A binder for this site on the HTH-type transcriptional regulator RipA has to cover the prolines, aliphatic side chains and aromatic rings of several loops while also accommodating the arginines and carboxylates scattered among them.

The target sequence was: MRDIRTGPAARAHAAGRPSPQPTDADRRRLPLYAAGEIDVPFAVATSAEIIPRDTFWDEHAHPTHELLWNESGASSATIGRRIWTITPAAGLWIPAGTRHSGWTPAGTRHRAAQFGVRAAPAISEGPVAVEVTPLLRLLLDRLDAAGLGAGERTRTEAMVLDLLGPAQHELSLRIPESALLAPIFAAVRDDPADPTTLAGWAARLGVSSRTLTRAFRAETGAGFSRWLATARVQHAVALLARGEGIDDVAARVGYHSASAFGAAFRRITGMSPGRFRSQ

The starting design, a helical minibinder of 93 residues, was: MSEALKQLLRDIYDYVKANEIPPNEAIGKSIREAINEILANPGDKKKVKKNLRIAFFLLKLFAPPEQRYKYQEELQSLPEEDRELIKEFVEAF

Predicted complex (target, then binder):
Amino acid sequence: MRDIRTGPAARAHAAGRPSPQPTDADRRRLPLYAAGEIDVPFAVATSAEIIPRDTFWDEHAHPTHELLWNESGASSATIGRRIWTITPAAGLWIPAGTRHSGWTPAGTRHRAAQFGVRAAPAISEGPVAVEVTPLLRLLLDRLDAAGLGAGERTRTEAMVLDLLGPAQHELSLRIPESALLAPIFAAVRDDPADPTTLAGWAARLGVSSRTLTRAFRAETGAGFSRWLATARVQHAVALLARGEGIDDVAARVGYHSASAFGAAFRRITGMSPGRFRSQ
Amino acid sequence: MSEALKQLLRDIYDYVKANEIPPNEAIGKSIREAINEILANPGDKKKVKKNLRIAFFLLKLFAPPEQRYKYQEELQSLPEEDRELIKEFVEAF
Repeated sequence: MRDIRTGPAARAHAAGRPSPQPTDADRRRLPLYAAGEIDVPFAVATSAEIIPRDTFWDEHAHPTHELLWNESGASSATIGRRIWTITPAAGLWIPAGTRHSGWTPAGTRHRAAQFGVRAAPAISEGPVAVEVTPLLRLLLDRLDAAGLGAGERTRTEAMVLDLLGPAQHELSLRIPESALLAPIFAAVRDDPADPTTLAGWAARLGVSSRTLTRAFRAETGAGFSRWLATARVQHAVALLARGEGIDDVAARVGYHSASAFGAAFRRITGMSPGRFRSQ
Repeated sequence: MSEALKQLLRDIYDYVKANEIPPNEAIGKSIREAINEILANPGDKKKVKKNLRIAFFLLKLFAPPEQRYKYQEELQSLPEEDRELIKEFVEAF
């Protein structure tokens, strides 16, 4: 059995890279349900689990809408060609019937809520980030409380539904599709601190910088620099969630100073790395 | 459907009847109704599959971890004749 407790720099599991797993990771295989396949007896139902081992969730789909968030820790979900980072404040709404896979590191305090499709309209056609505010979190926690009466449950569910809405910031990375860009994605996945510039990549791949820029915009909606910053921040979120120091994280994801890292982190997530760590 | 699977479903039914499954009794009732449909019509593969999907979806969400682990182990030990009916659930818990 391979020991995955190796040195801190070599074994970081960045949220932007759900790797083919170490052989000791748990694997969960849930069914593919169609939207509304099951007429569930609830408007909103919540669950919680402390994940004991690194867990890969094979591609599946629920008959209900799903909100994923964490009480603590960072995890990821992949939907089509997008990798989403999930944190205590950054939830992910997944409409009923949407195929998705996931990666949840050991020790994560994982949270999920299922929403009956008859009782809760979808808040968007596709997956969307949801800010899990302190108020929303407390209401979701209340739904877990023992002894919650039927009237209390109904009113709490209504408040949860009223508070759901798209977040201002999404921490997701679009995976480029083409053979041209695949080496760049692989390199950044393996080492987010890779210093290769757009021009350097263009030279290595035998194309112009303009060709790469056009390909990145077409396939990811962003230029290389913005795309790379997002990938680096995803890696950083995973490291910060494990309690690693901000200066060390900045260096490991390719920033020369904590100040530059903090600026990028805030631009992409809406908060400082220090504030993120204290959540 | 093997007698082992029928017995597992009866064990689940009994557990859910004796223990309220949060958040309310409607969860346990839905699981028991699904199991009753299976046991009343064990040769109807479409009805069995439909009700297994209902019961196990709700059990995955709401059953306590020790019960989920127990059910996963029991599913994995079922005879070959049940394989097609249960294969999508054996690693779900």

The structures were all modelled, so every effect on binding is a prediction rather than a measurement. Each round made substitutions in the best design so far, called the reference, and was judged against it.

Round 1 changed binder Ala26 to Val and Phe57 to Met. Ala26, in helix 2, rested on target Pro41, while Phe57, in helix 3, lay among target Tyr33, Ile38, Pro63 and Thr64. Compared with the reference, the pair was predicted to reduce affinity greatly. Val26 still met Pro41, Met57 exchanged Thr64 for Val40, and binder Glu88 left target Pro31. A flexible thioether may fill this hollow less well than a flat ring, although the valine could share the blame.

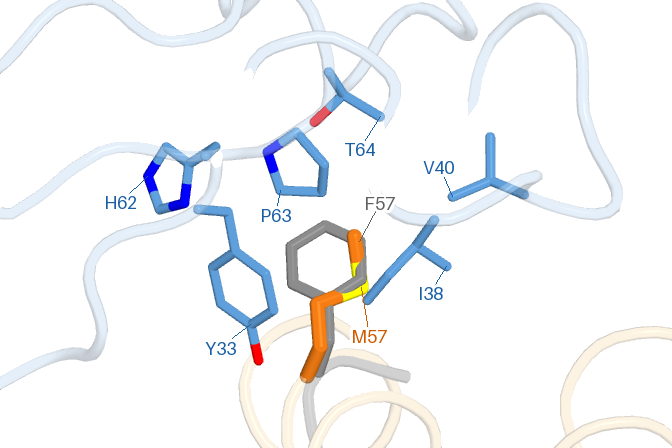
Phe57 to Met near target Tyr33, Ile38, Val40, Pro63 and Thr64, with the old side chain gray, the new one orange and target residues blue. Throughout, dashed lines are the polar contacts of just the one model drawn; the text counts only contacts that most of the models share.

Round 2 changed Arg53 to Val and Glu91 to Tyr. Arg53, in helix 3, formed a salt bridge with target Glu37, hydrogen-bonded to the Leu32 backbone, and held Tyr33 through packing and a backbone hydrogen bond. Glu91, in the binder's tail, met target Arg29 through packing, a salt bridge and a bond between backbones. According to the prediction, this variant bound far worse than the reference. Val53 lay against Tyr33 and Ile38, and Tyr91 against Arg29, but the polar bonds at both positions were gone, which probably explains the loss.

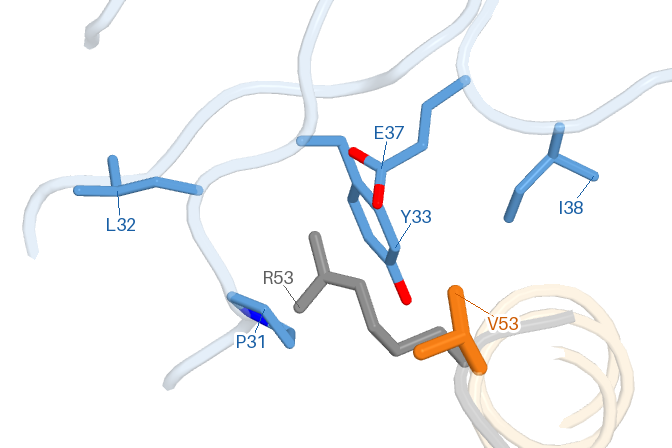
Arg53 to Val, with target Leu32, Tyr33, Glu37 and Ile38.

Round 3 combined Arg53 to Val with Phe89 to Tyr, adding a hydroxyl to a helix 5 ring that touched target Pro31. Following these substitutions, the target was expected to be bound much more weakly. The binder could not be placed reliably, so no new contacts could be read, though the missing arginine was a plausible cause.

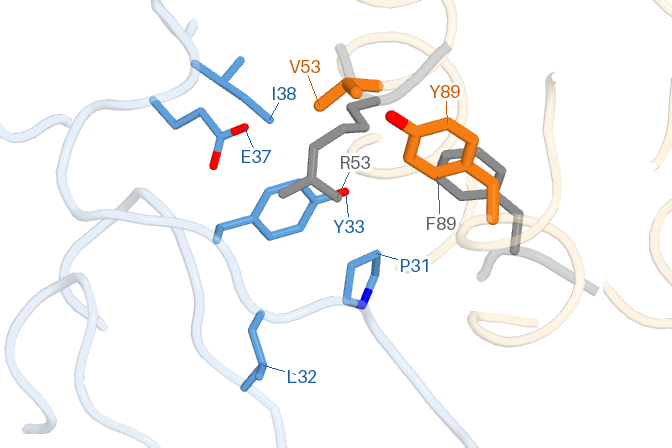
Arg53 to Val and Phe89 to Tyr, with target Pro31, Tyr33 and Glu37.

Round 4 changed Glu88 to Lys and Ala92 to Trp. Glu88, in helix 5, leaned on target Pro31, and Ala92, in the tail, on target Leu30. Owing to these substitutions, the modelled complex weakened. Neither new residue kept a stable contact, and binder Glu91 lost its backbone bond to Arg29. The bulky indole, or a charge reversal near an arginine-rich stretch of the target, may have displaced the tail.

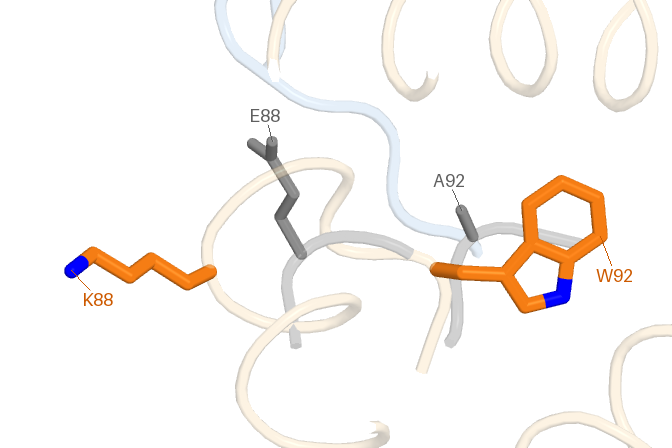
Ala92 to Trp and Glu88 to Lys, with the old binder laid onto the new pose.

Round 5 changed Lys60 to Tyr and Tyr69 to Ile. Lys60, in helix 3, lay on target Leu30 with its positive charge close to that of target Arg28, and Tyr69, in helix 4, only grazed target Glu49. The predicted outcome was an improvement, and this variant became the reference. Tyr60 kept the Leu30 contact and hydrogen-bonded to target Trp57, whereas Ile69 had no lasting partner. Replacing a repelled charge with a neutral, hydrogen-bonding ring was the likelier source of the gain, though neither substitution was tested alone.

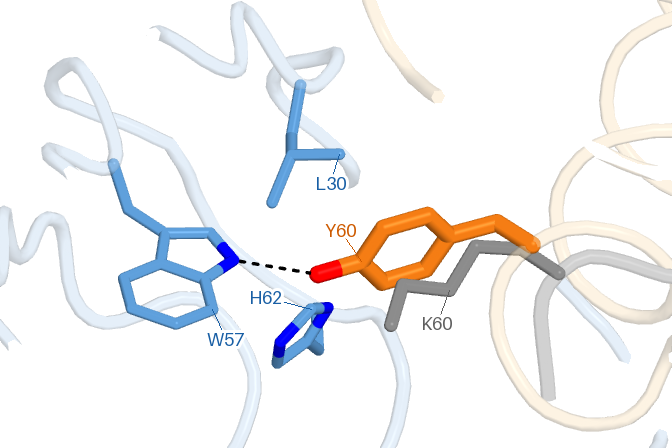
Lys60 to Tyr, with target Leu30, Trp57 and His62.

Round 6 changed Arg53 to Trp and Phe57 to Tyr. In the new reference, Arg53 retained its polar network, and Phe57 touched target His62 as well as its earlier partners. Introducing the two rings sharply decreased predicted affinity. No dependable binding geometry emerged to show why, but an indole cannot form the Glu37 salt bridge, and an added hydroxyl may be costly to bury.

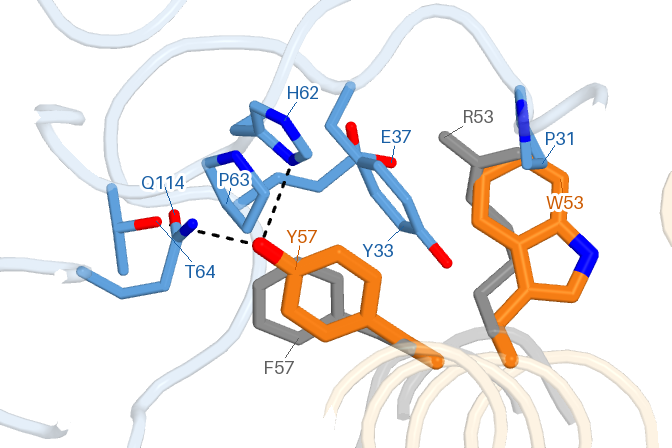
Arg53 to Trp and Phe57 to Tyr, with target Tyr33, Glu37, His62 and Pro63.

Round 7 changed Arg53 to Met and Glu88 to Tyr, replacing the binder's partner for target Glu37 and one of its contacts with Pro31. Relative to the reference, this was predicted to reduce affinity. Met53 kept the backbone bond to Tyr33 and touched both Tyr33 and Glu37, Tyr88 stayed on Pro31, and binder Phe57 picked up target Val40. Methionine seemed to mimic the arginine's aliphatic stem while supplying neither the salt bridge nor the bond to Leu32.

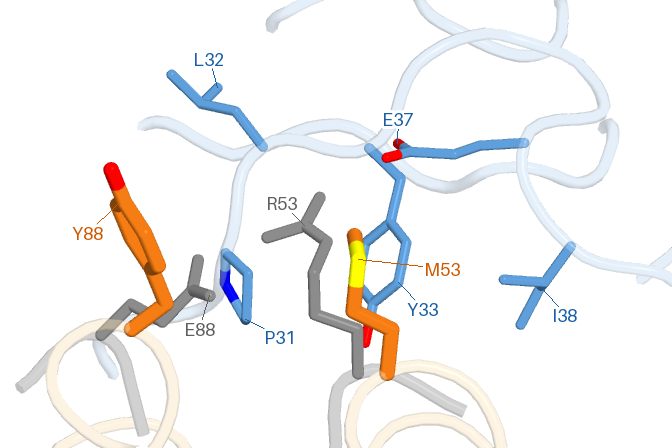
Arg53 to Met and Glu88 to Tyr, with target Pro31, Leu32, Tyr33 and Glu37.

Round 8 changed Ile69 to Arg in helix 4 and Arg83 to Tyr in helix 5, where neither old residue consistently reached the target. By the prediction, the variant bound about as well as the reference, which was kept. The new side chains also stayed clear of the target, presumably the reason their chemistry mattered so little.

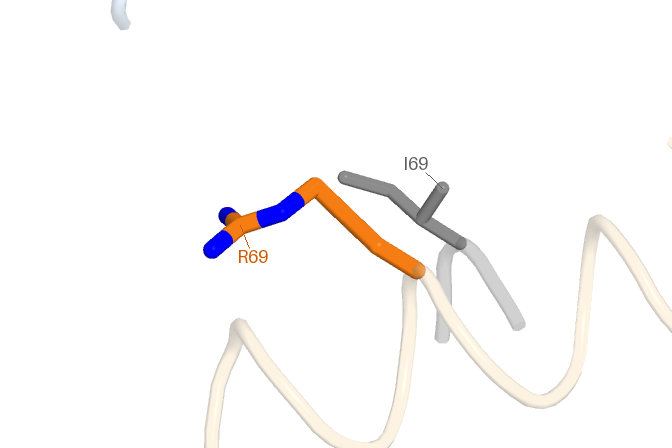
Ile69 to Arg, with no target residue near enough to draw.

Round 9 changed Ile27 to Glu and Leu61 to Phe. Ile27, in helix 2, touched target Phe42, and Leu61, in helix 3, touched target Gln114. After these substitutions, the target was expected to be bound about as well as before, and the reference stood. Glu27 still lay against Phe42, Phe61 reached His62 as well as Gln114, and binder Tyr60 gained packing and a hydrogen bond with Arg28. These additions may have been worth little, or may have offset the cost of a carboxylate beside a nonpolar ring.

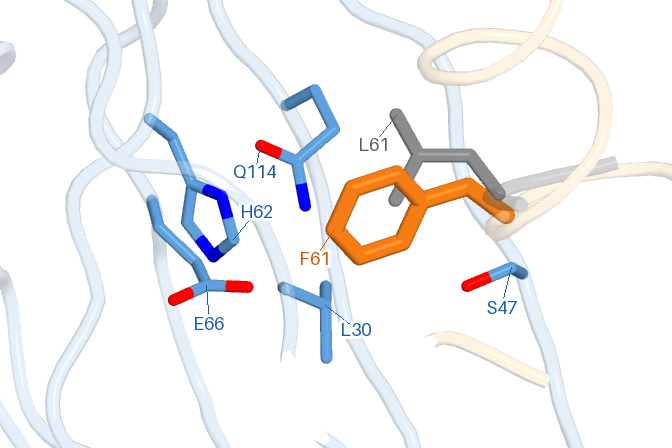
Leu61 to Phe, with target Leu30, His62 and Gln114.

Round 10 changed Glu88 to Asn and Ala92 to Trp, at the positions resting on target Pro31 and Leu30. With this pair, the computed complex weakened. Asn88 remained on Pro31, and Trp92 spread across Arg29, Leu30 and Pro31, so the contacts did not explain the loss. As in round 4, added bulk at 92 could not be separated from removal of the acid at 88.

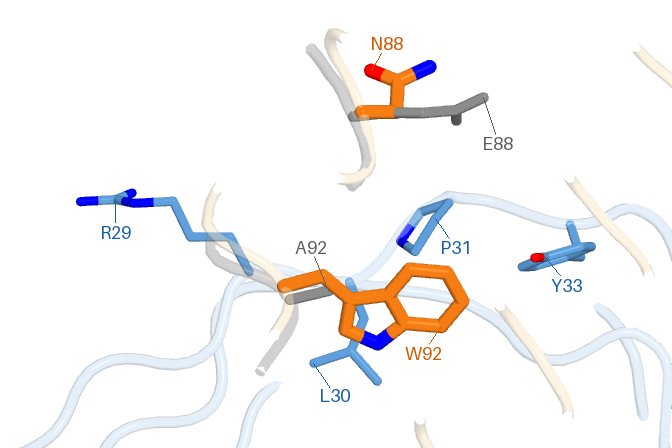
Ala92 to Trp and Glu88 to Asn, with target Arg29, Leu30 and Pro31.

Round 11 changed Ala26 to Ser and Phe62 to Glu. Ala26 sat on target Pro41, and Phe62, in helix 3, on target Phe42 and Ala45. The predicted result was essentially no change, and neither substitution was carried forward. Ser26 hydrogen-bonded to the Pro41 backbone and Glu62 made no persistent contact, while binder Leu61 reached Phe42 and binder Pro65 met Glu49. The Phe62 ring appeared dispensable, perhaps because its neighbors compensated.

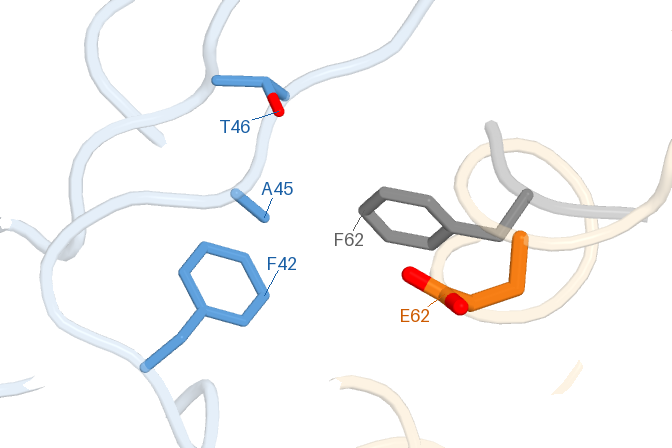
Phe62 to Glu, with target Phe42, Ala45 and Thr46.

Round 12 changed Arg53 to Leu and Ile54 to Leu. The arginine engaged target Leu32, Tyr33 and Glu37, and the adjacent isoleucine lay on Ile38. Introducing the leucines decreased computed affinity. Leu53 held only Tyr33, Leu54 stayed on Ile38, and binder Glu91 let go of Arg29 entirely. New packing arose elsewhere against target Val40 and Pro41, but apparently could not repay the lost polar bonds.

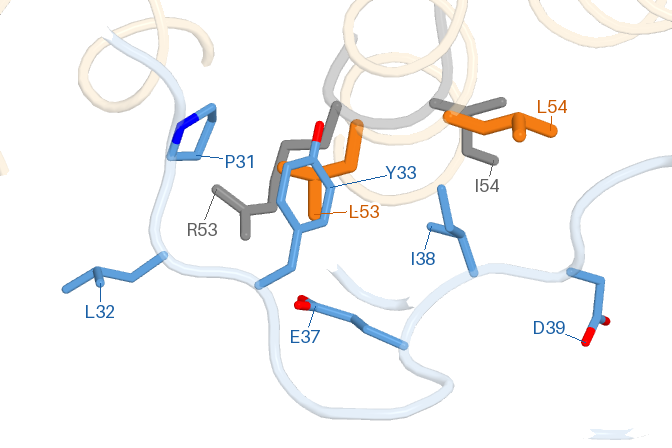
Arg53 to Leu and Ile54 to Leu, with target Leu32, Tyr33, Glu37 and Ile38.

Round 13 changed Pro23 to Val and Glu91 to Asn. Pro23, in a binder loop, touched target Ala45 and Arg153, and Glu91 was paired with target Arg29. The substitutions were predicted to roughly preserve affinity, leaving the reference in place. Val23 met target Asp144 instead, and Asn91 gave up the salt bridge but kept its packing and backbone bond with Arg29. That suggested the backbone pairing mattered more here than the charge.

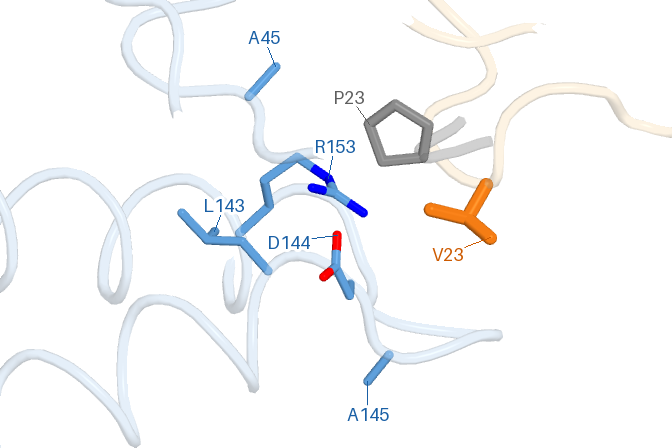
Pro23 to Val, with target Ala45, Asp144 and Arg153.

Round 14 changed Phe57 to Gln and Glu88 to Thr. The ring sat between target Tyr33, Ile38 and the loop from His62 to Thr64, and the glutamate on Pro31. According to the prediction, the variant bound far worse than the reference. Gln57 hydrogen-bonded to His62 but lost Thr64, Thr88 only brushed Pro31, and although binder Ala92 reached Pro31, Glu91 parted from Arg29. An amide was probably a poor exchange for a ring in this largely nonpolar hollow, with the shifted tail possibly adding to the cost.

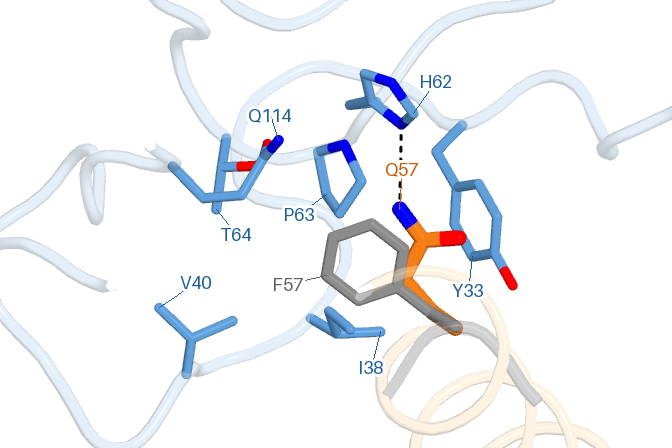
Phe57 to Gln, with target Tyr33, Ile38, His62, Pro63 and Thr64.

Round 15 changed Ala26 to Glu and Ile54 to Lys, whose original side chains touched target Pro41 and Ile38, respectively. Following these substitutions, the target was predicted to be bound about as well as by the reference, which again stayed. Both contacts survived, perhaps because long charged side chains can pack through their methylenes while leaving their tips in water.

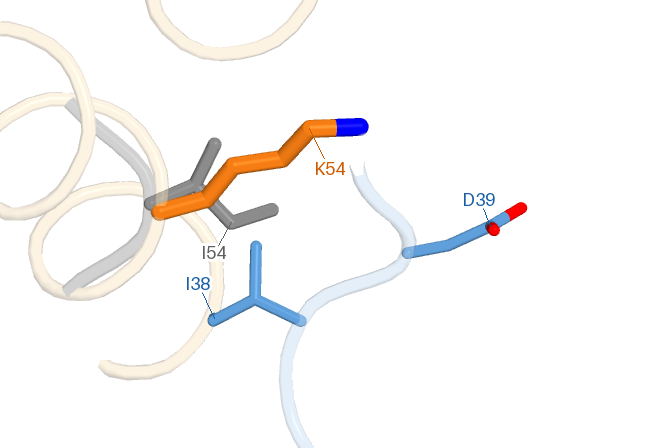
Ile54 to Lys, with target Ile38 and Asp39.

Round 16 changed Asn24 to Lys and Gln72 to Arg. Asn24, in a loop, made glancing contact with target Arg153, and Gln72, in helix 4, had no regular partner on the target. Owing to these substitutions, the modelled complex strengthened, and the variant became the reference. Lys24 held no stable contact, but Arg72 formed a salt bridge with target Asp26. Elsewhere, binder Tyr60 hydrogen-bonded to Arg28, Leu61 met Phe42 and Pro65 met Glu49, while Phe62 left Phe42 and Ala45. The new ion pair was the most direct explanation, though a contribution from Lys24 could not be excluded.

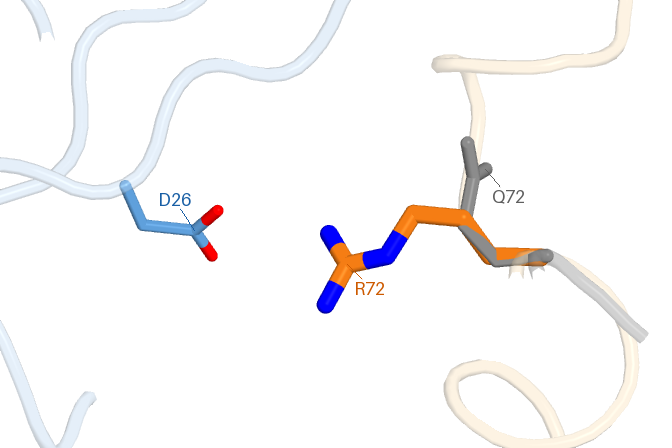
Gln72 to Arg, with target Asp26.

The round 16 variant was the best overall and was predicted to bind far better than the start. It carried Asn24 to Lys, Lys60 to Tyr, Tyr69 to Ile and Gln72 to Arg, and its interface was modelled with confidence.

Its sequence was: MSEALKQLLRDIYDYVKANEIPPKEAIGKSIREAINEILANPGDKKKVKKNLRIAFFLLYLFAPPEQRIKYREELQSLPEEDRELIKEFVEAF

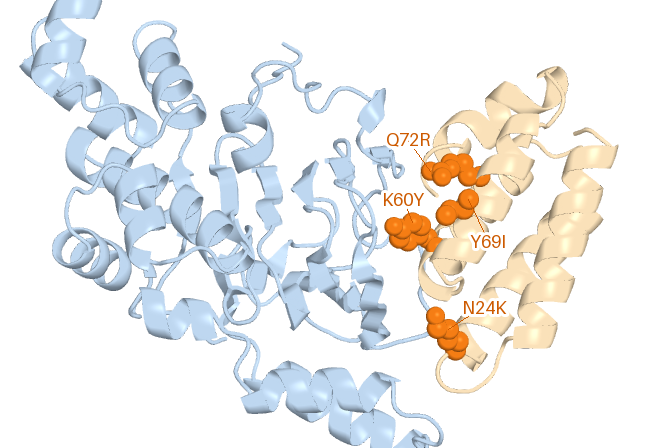
The whole final complex, with the target pale blue, the binder pale orange and the side chains that differ from the start as orange spheres.

The predictions favor a binder anchored by helix 3, with arginine at 53 to engage target Leu32, Tyr33 and Glu37, and phenylalanine at 57 to fill the space between target Tyr33, Ile38 and the Pro63 loop. Every variant that replaced either fared worse, although each also carried another substitution. Around this core, they favor complementing the target's charges, with a neutral tyrosine rather than lysine at 60, beside target Arg28, and an arginine at 72, within reach of target Asp26.

At the binder's C terminus, the predictions favor keeping the backbone of residue 91 paired with target Arg29, which glutamate and asparagine both allowed. They argue more tentatively against tryptophan at 92 or replacing Glu88, since those effects were never isolated. Binder positions 23, 26, 27, 54, 61, 62, 69 and 83 each accepted different chemistry in at least one pairing with little predicted change, so they look like the safer places to vary.